Student: Which surface does the nanobody cover on this stretch of UDP-3-O-[3-hydroxymyristoyl] glucosamine N-acyltransferase from Enterobacterales?

The target is MPSIRLADLAQQLDAELHGDGDIVITGVASMQSAQTGHITFMVNPKYREHLGLCQASAVVMTQDDLPFAKSAALVVKNPT

The starting nanobody is EVQLVESGGGLVQAGGSLRLSCVASGIDVRLSLVAWYRQPPGNERDWVATIFAPFTDYADSVKGRFTVSRDNAKNTLYLQMNSLEPEDTATYYCWDVTFDIWGQGTLVTVSS

Co-folded model of the target and the binder:
Amino acid sequence: MPSIRLADLAQQLDAELHGDGDIVITGVASMQSAQTGHITFMVNPKYREHLGLCQASAVVMTQDDLPFAKSAALVVKNPT
Amino acid sequence: EVQLVESGGGLVQAGGSLRLSCVASGIDVRLSLVAWYRQPPGNERDWVATIFAPFTDYADSVKGRFTVSRDNAKNTLYLQMNSLEPEDTATYYCWDVTFDIWGQGTLVTVSS
């Protein structure tokens, strides 16, 4: 099974890493199904409250979402 | 600069197959986290599949029938849809998580 360190994923996504870069990611999953070892992503600010229930090891999000993070996060830019 | 354009939708009989394309510009699909979503008529968008580097994941309703892939030379992502059912009728979107950019969608209609 492939795996990658969170710090290396951050570099691939050109994202700002918040949290432990040595976390090992072994899969991607939706917020509802994610478990330890998964990275997930947040689609919509309405779901910020769901971050507290998410079991993912890391979440891809925007800068505006970061105050709501309960896990390691990869912060990406929105091109506007 | 960053754009995603879906294509490949159409009318297909139940049991048939379609391959949707998502052509990216302004980003490199090798380095992208991309999800496919679909919006059935009168409903909210539902997650279908995600591809990120070596990882893929699928909604339970499409596992074994749909496959996501990429063609790095064409900077394009594909959603191969097999064994289509009328319940798969929807507008299909690709979404780049990194840039929070959606395509305009492509309509798939599955008739019985």

Tutor: A largely hydrophobic patch of helix, strand and loop, with polar residues around it. All structures and rankings here are computed, with no experiment behind them. Numbering is sequential along each chain, not by an antibody scheme.

Student: What does p.Phe52Leu do in the binder's CDR2?

Tutor: Phe52 has no dependable contacts, since the starting design cannot be placed reliably. The variant ranks far higher and becomes the baseline. Leu52 rests against the target's helical Leu9 and Leu13, where a smaller, flexible hydrophobe probably fits better than a ring.

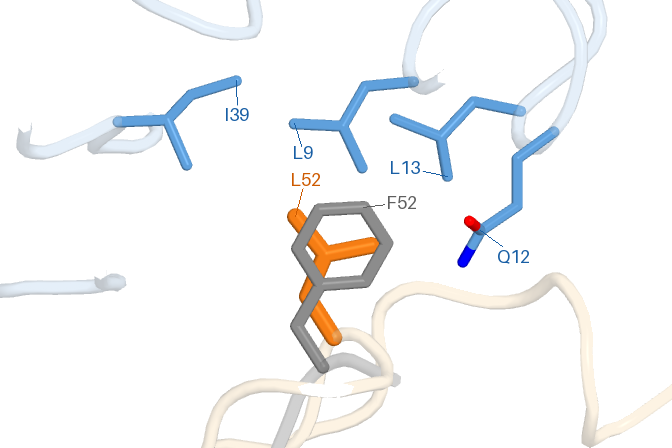
The mutation p.Phe52Leu near Leu9, Gln12 and Leu13, with the old side chain gray, the new one orange and target residues blue. In every panel, a dashed line is a polar contact in that particular model; the text goes by what most predictions agree on, which may be fewer bonds.

Student: What about p.Arg30Ser in CDR1, p.Pro54Glu in CDR2 and p.Asp100Asn in CDR3?

Tutor: Arg30 grazes the target's Gln12, Pro54 lies against its Pro2, and Asp100 brushes its Asn78. Together the mutations rank far lower. Ser30 has no lasting contact, Glu54 stays on Pro2, and Asn100 meets Pro79. Gln12 loses its contact with binder Leu31 and its hydrogen bond to binder Ala53's backbone. That may matter, but no single mutation can be blamed.

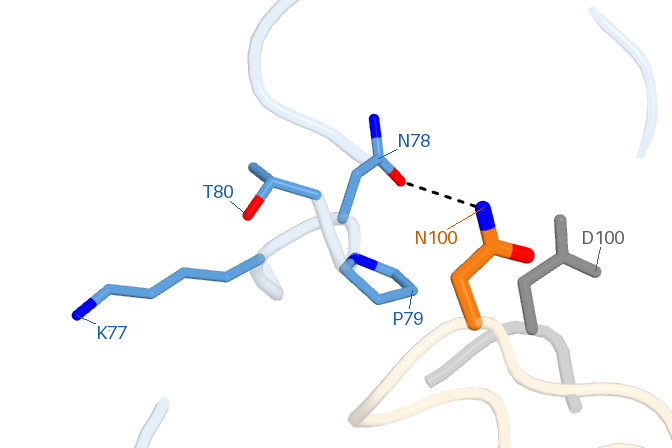
The mutation p.Asp100Asn near target Asn78 and Pro79.

Student: And p.Asp57Glu in CDR2?

Tutor: Asp57 leans on target Val28. The ranking is essentially unchanged, so Asp stays. Glu57 keeps that contact, suggesting room for a slightly longer acid.

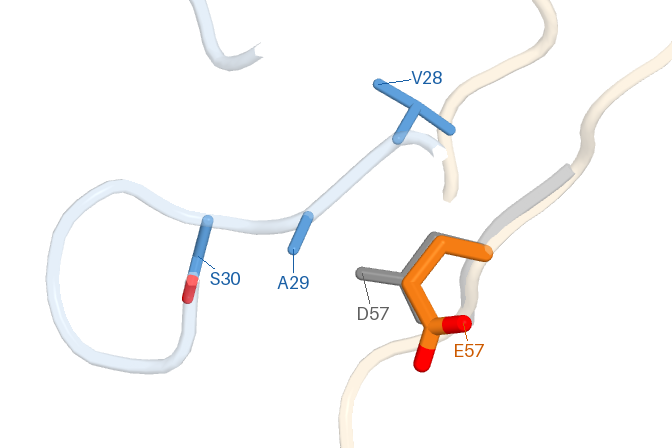
The mutation p.Asp57Glu beside target Val28, Ala29 and Ser30.

Student: How does p.Ser32Met in CDR1 fare?

Tutor: Ser32 only skims target Leu13. This variant ranks lower. Methionine gets no closer despite its length, and binder Pro54 picks up target Ile4. These contacts don't explain the drop.

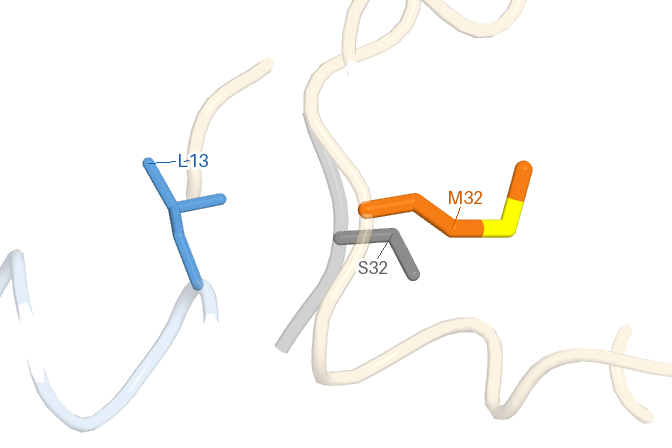
The mutation p.Ser32Met beside target Leu13.

Student: What happens with p.Pro54Met?

Tutor: It replaces the proline on target Pro2, and ranks lower. Met54 reaches both Pro2 and Ile4, but its neighbors shift: binder Leu31 trades Gln12 for Leu13, Leu52 trades Leu9 for Val28, and Ala53 loses its bond to Gln12. Proline's rigid ring may hold CDR2 in shape.

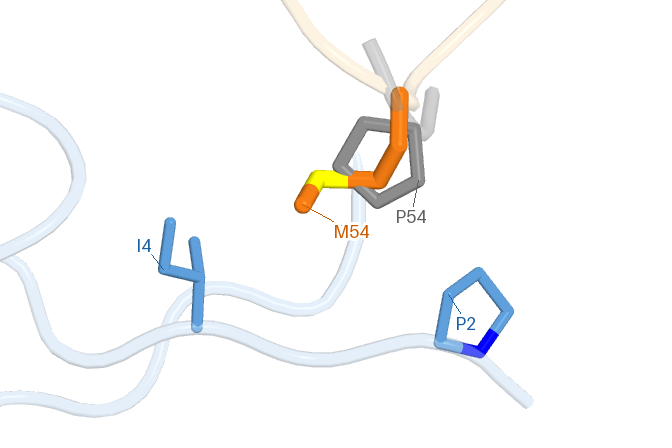
The mutation p.Pro54Met near target Pro2 and Ile4.

Student: And p.Thr98Val in CDR3?

Tutor: Thr98 sits against Val76 on a target strand. Valine ranks higher and joins the baseline. It keeps that contact, while binder Leu31 gains a backbone hydrogen bond to Gln12. Swapping a hydroxyl for a methyl preserves the shape and probably suits the nonpolar neighbor.

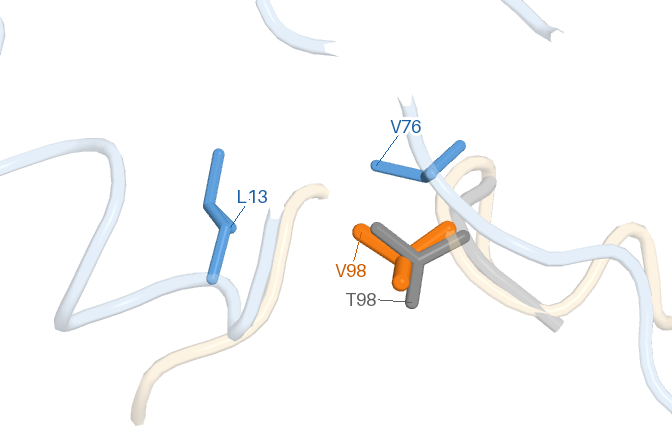
The mutation p.Thr98Val near target Leu13 and Val76.

Student: What does p.Asp57Trp do?

Tutor: It removes the small acid beside target Val28, and the variant ranks far lower. The nanobody can no longer be placed reliably. Since glutamate is tolerated, the bulky ring or the missing charge may be responsible.

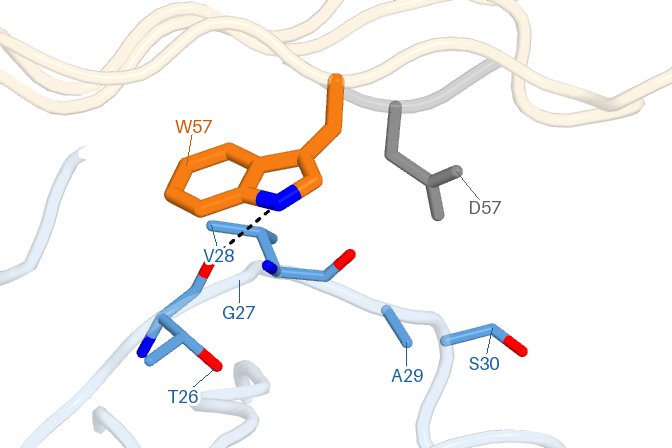
The mutation p.Asp57Trp beside the target loop from Thr26 to Ser30.

Student: How about p.Ala53Tyr in CDR2?

Tutor: Ala53 hydrogen-bonds to target Gln12 through its backbone. The variant ranks about level and isn't kept. Tyr53 retains the bond, which needs no particular side chain, although binder Leu31 loses its own.

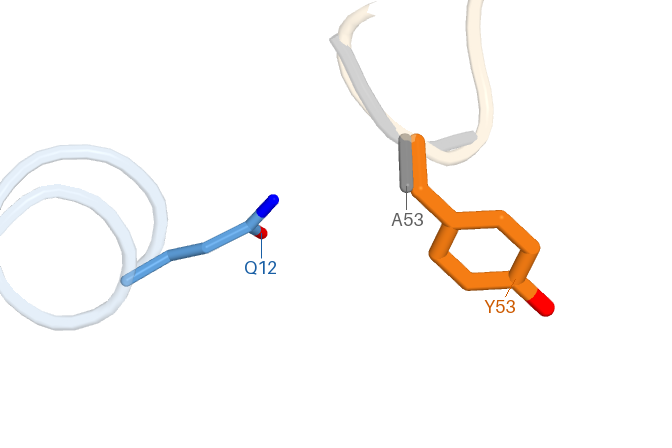
The mutation p.Ala53Tyr beside target Gln12.

Student: And p.Phe99Glu in CDR3?

Tutor: Phe99 rests on target Pro79. The ranking hardly moves, so Phe stays. Glu99 only grazes Pro79, binder Val98 gains Leu13, and Leu31 loses its bond to Gln12. The ring seems to contribute little.

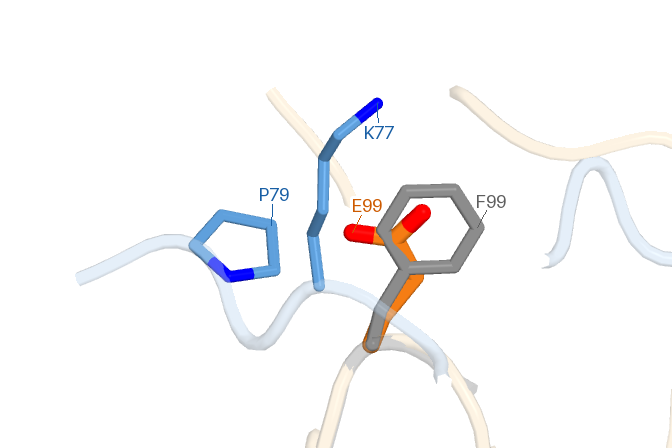
The mutation p.Phe99Glu near target Lys77 and Pro79.

Student: What if p.Leu52Ile, p.Pro54Tyr and p.Asp100Asn come together?

Tutor: Leu52 contacts the target's Leu9 and Leu13, Pro54 its Pro2, and Asp100 just reaches its Asn78. The combination ranks far lower. Ile52 keeps Leu13 but exchanges Leu9 for Val28, Tyr54 skims Ile4, and Asn100 has no stable partner. Binder Thr50 leaves Val28, and the backbone bonds to Gln12 disappear. CDR2 probably sits differently, though the mutations' effects can't be separated.

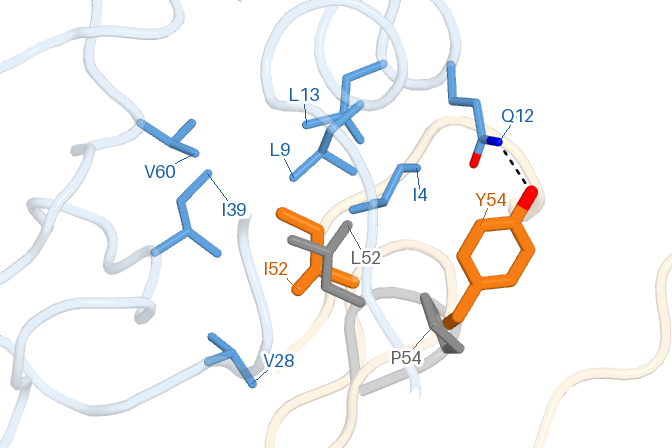
The mutations p.Leu52Ile and p.Pro54Tyr near target Ile4, Leu9, Leu13 and Val28.

Student: And p.Leu31Thr with p.Ala53Leu and p.Val98Leu?

Tutor: Leu31 lies against target Gln12, both it and Ala53 bond to that residue through their backbones, and Val98 meets target Val76. This set ranks far lower. Thr31 keeps the contact but not the bond, while Leu53 and Leu98 keep their partners. Elsewhere, binder Leu33 loses Val60 and Trp95 loses Phe41. Looser hydrophobic packing may be the cost, with no mutation singled out.

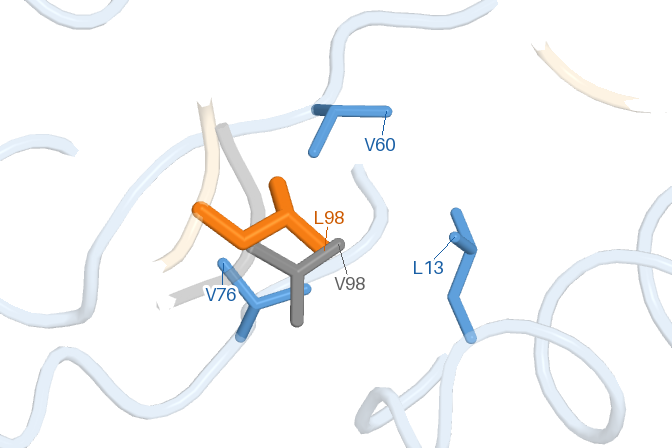
The mutation p.Val98Leu near target Leu13, Val60 and Val76.

Student: What about p.Thr50Ser, p.Ala53Tyr and p.Phe55Met, all in CDR2?

Tutor: Thr50 touches the target's Val28 and Phe41, and Ala53 bonds to its Gln12. Phe55 spreads over its Pro2, Ile4 and the loop from Ile25 to Val28. The variant ranks higher and is the new baseline.

Ser50 hydrogen-bonds to Val28's backbone, Tyr53 has no persistent contact, and Met55 covers Ile25, Thr26 and Gly27. Binder Leu33 moves from Val60 to Val28, framework Tyr37 gains Phe41 and Val43, and Leu52 leaves Leu13. Slimmer side chains may let the binder settle against the loop. Tyr53 alone is neutral, which points toward the other mutations without isolating either.

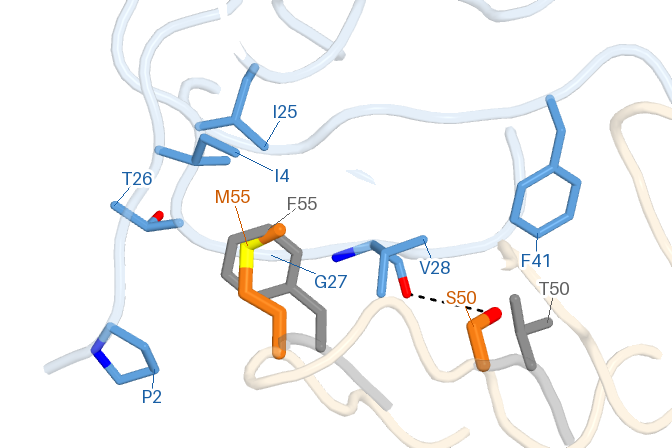
The mutations p.Phe55Met and p.Thr50Ser near target Ile25 to Val28 and Phe41.

Student: How does p.Pro54Gln do on this baseline?

Tutor: Pro54 still lies on target Pro2. Glutamine ranks far lower. It keeps that contact, while binder Tyr53 gains Ile4 and Gln12, and Leu52 regains Leu13. However, Leu31 loses its bond to Gln12, Leu33 leaves Val28, and Tyr37 leaves Phe41. Again, removing proline appears to unsettle the fit.

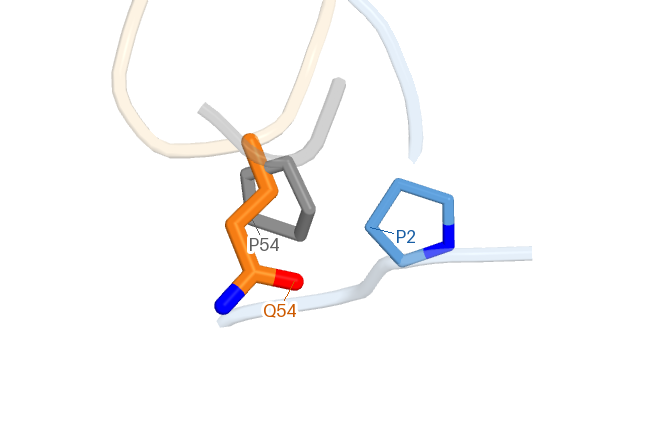
The mutation p.Pro54Gln beside target Pro2.

Student: And p.Pro54Glu alone?

Tutor: With an acid replacing the proline on target Pro2, the design ranks far lower. Glu54 still reaches Pro2, but binder Leu31's bond to Gln12 goes. Nonpolar, neutral polar and charged replacements all do worse, so loop shape is a likelier reason than charge alone.

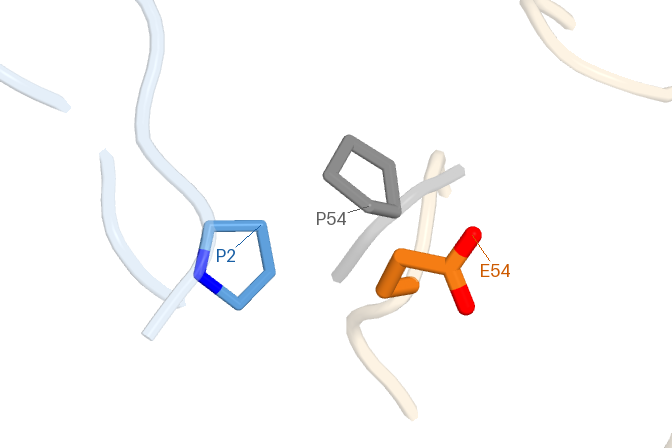
The mutation p.Pro54Glu beside target Pro2.

Student: What does p.Asp57Glu do here?

Tutor: Asp57 now both touches target Val28 and hydrogen-bonds to its backbone. The variant ranks about the same, and Asp remains. Glu57 contacts Val28, Ala29 and His38 and bonds to His38 instead, while binder Ser50 loses its bond to Val28. Gains and losses seem to cancel.

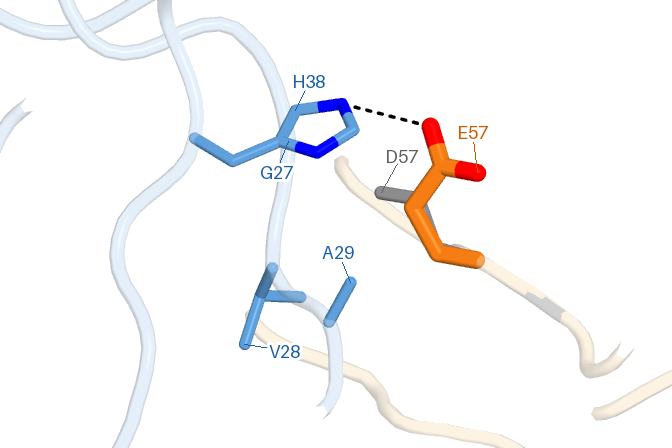
The mutation p.Asp57Glu near target Val28, Ala29 and His38.

Student: How about p.Val98Ala?

Tutor: Val98 nestles against target Leu13 and Val76. Alanine ranks lower. It only brushes those residues and Asn78, and binder Phe99 comes off Pro79. A lone methyl is probably too small to fill the space.

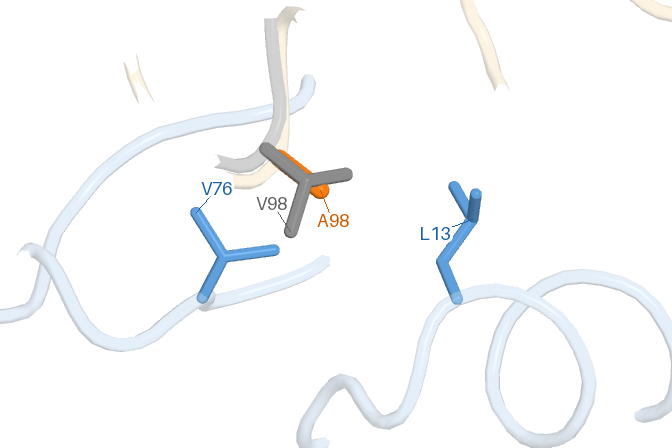
The mutation p.Val98Ala near target Leu13 and Val76.

Student: And p.Phe99Val?

Tutor: In place of the ring on target Pro79, valine leaves the ranking much as it is, and isn't adopted. Val99 skims Pro79. Binder Leu52 gains Leu13 as Val98 loses it, Met55 reaches Leu9, and Tyr53's backbone bonds to Gln12. As with glutamate, this position looks forgiving.

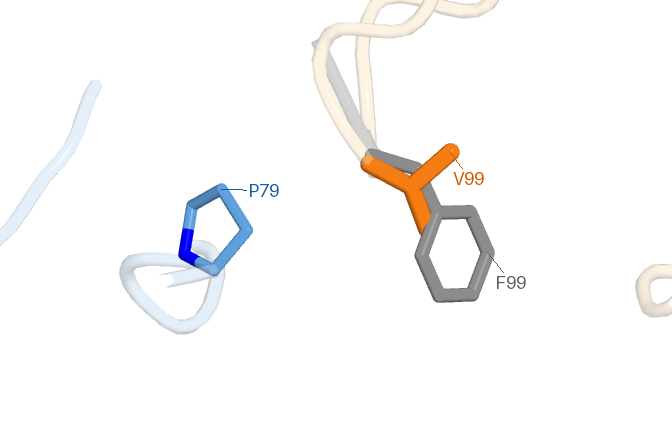
The mutation p.Phe99Val beside target Pro79.

Student: Which design is best overall?

Tutor: The baseline carrying p.Thr50Ser, p.Phe52Leu, p.Ala53Tyr, p.Phe55Met and p.Thr98Val. It ranks far higher than the start, with a confidently predicted interface.

Its sequence is EVQLVESGGGLVQAGGSLRLSCVASGIDVRLSLVAWYRQPPGNERDWVASILYPMTDYADSVKGRFTVSRDNAKNTLYLQMNSLEPEDTATYYCWDVVFDIWGQGTLVTVSS

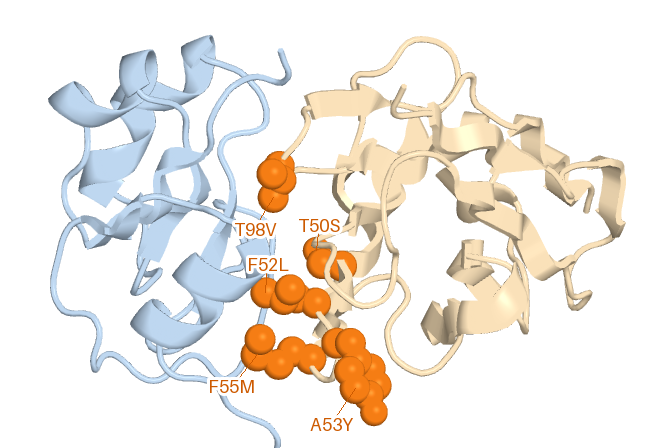
The final complex, with the target pale blue, the binder pale orange and side chains that differ from the start as orange spheres.

Student: So what does this target want from a binder?

Tutor: The predictions favor leucine at binder position 52, by the target's Leu9, proline at 54, by its Pro2, and valine at 98, against its Leu13 and Val76. They also favor a backbone hydrogen bond to its Gln12, from position 31 or 53. Along the target's loop from Ile25 to Val28, Ser50 and Met55 are favored as part of a set, with either acid at 57.

Binder Leu33, Tyr37, Trp47, Trp95, Val97 and Trp102 supply a hydrophobic face around target Phe41 and Val43, though none is varied here. Positions 53 and 99 tolerate change. The predictions argue against replacing Pro54, and against methionine at 32, phenylalanine at 52, tryptophan at 57, and alanine or threonine at 98.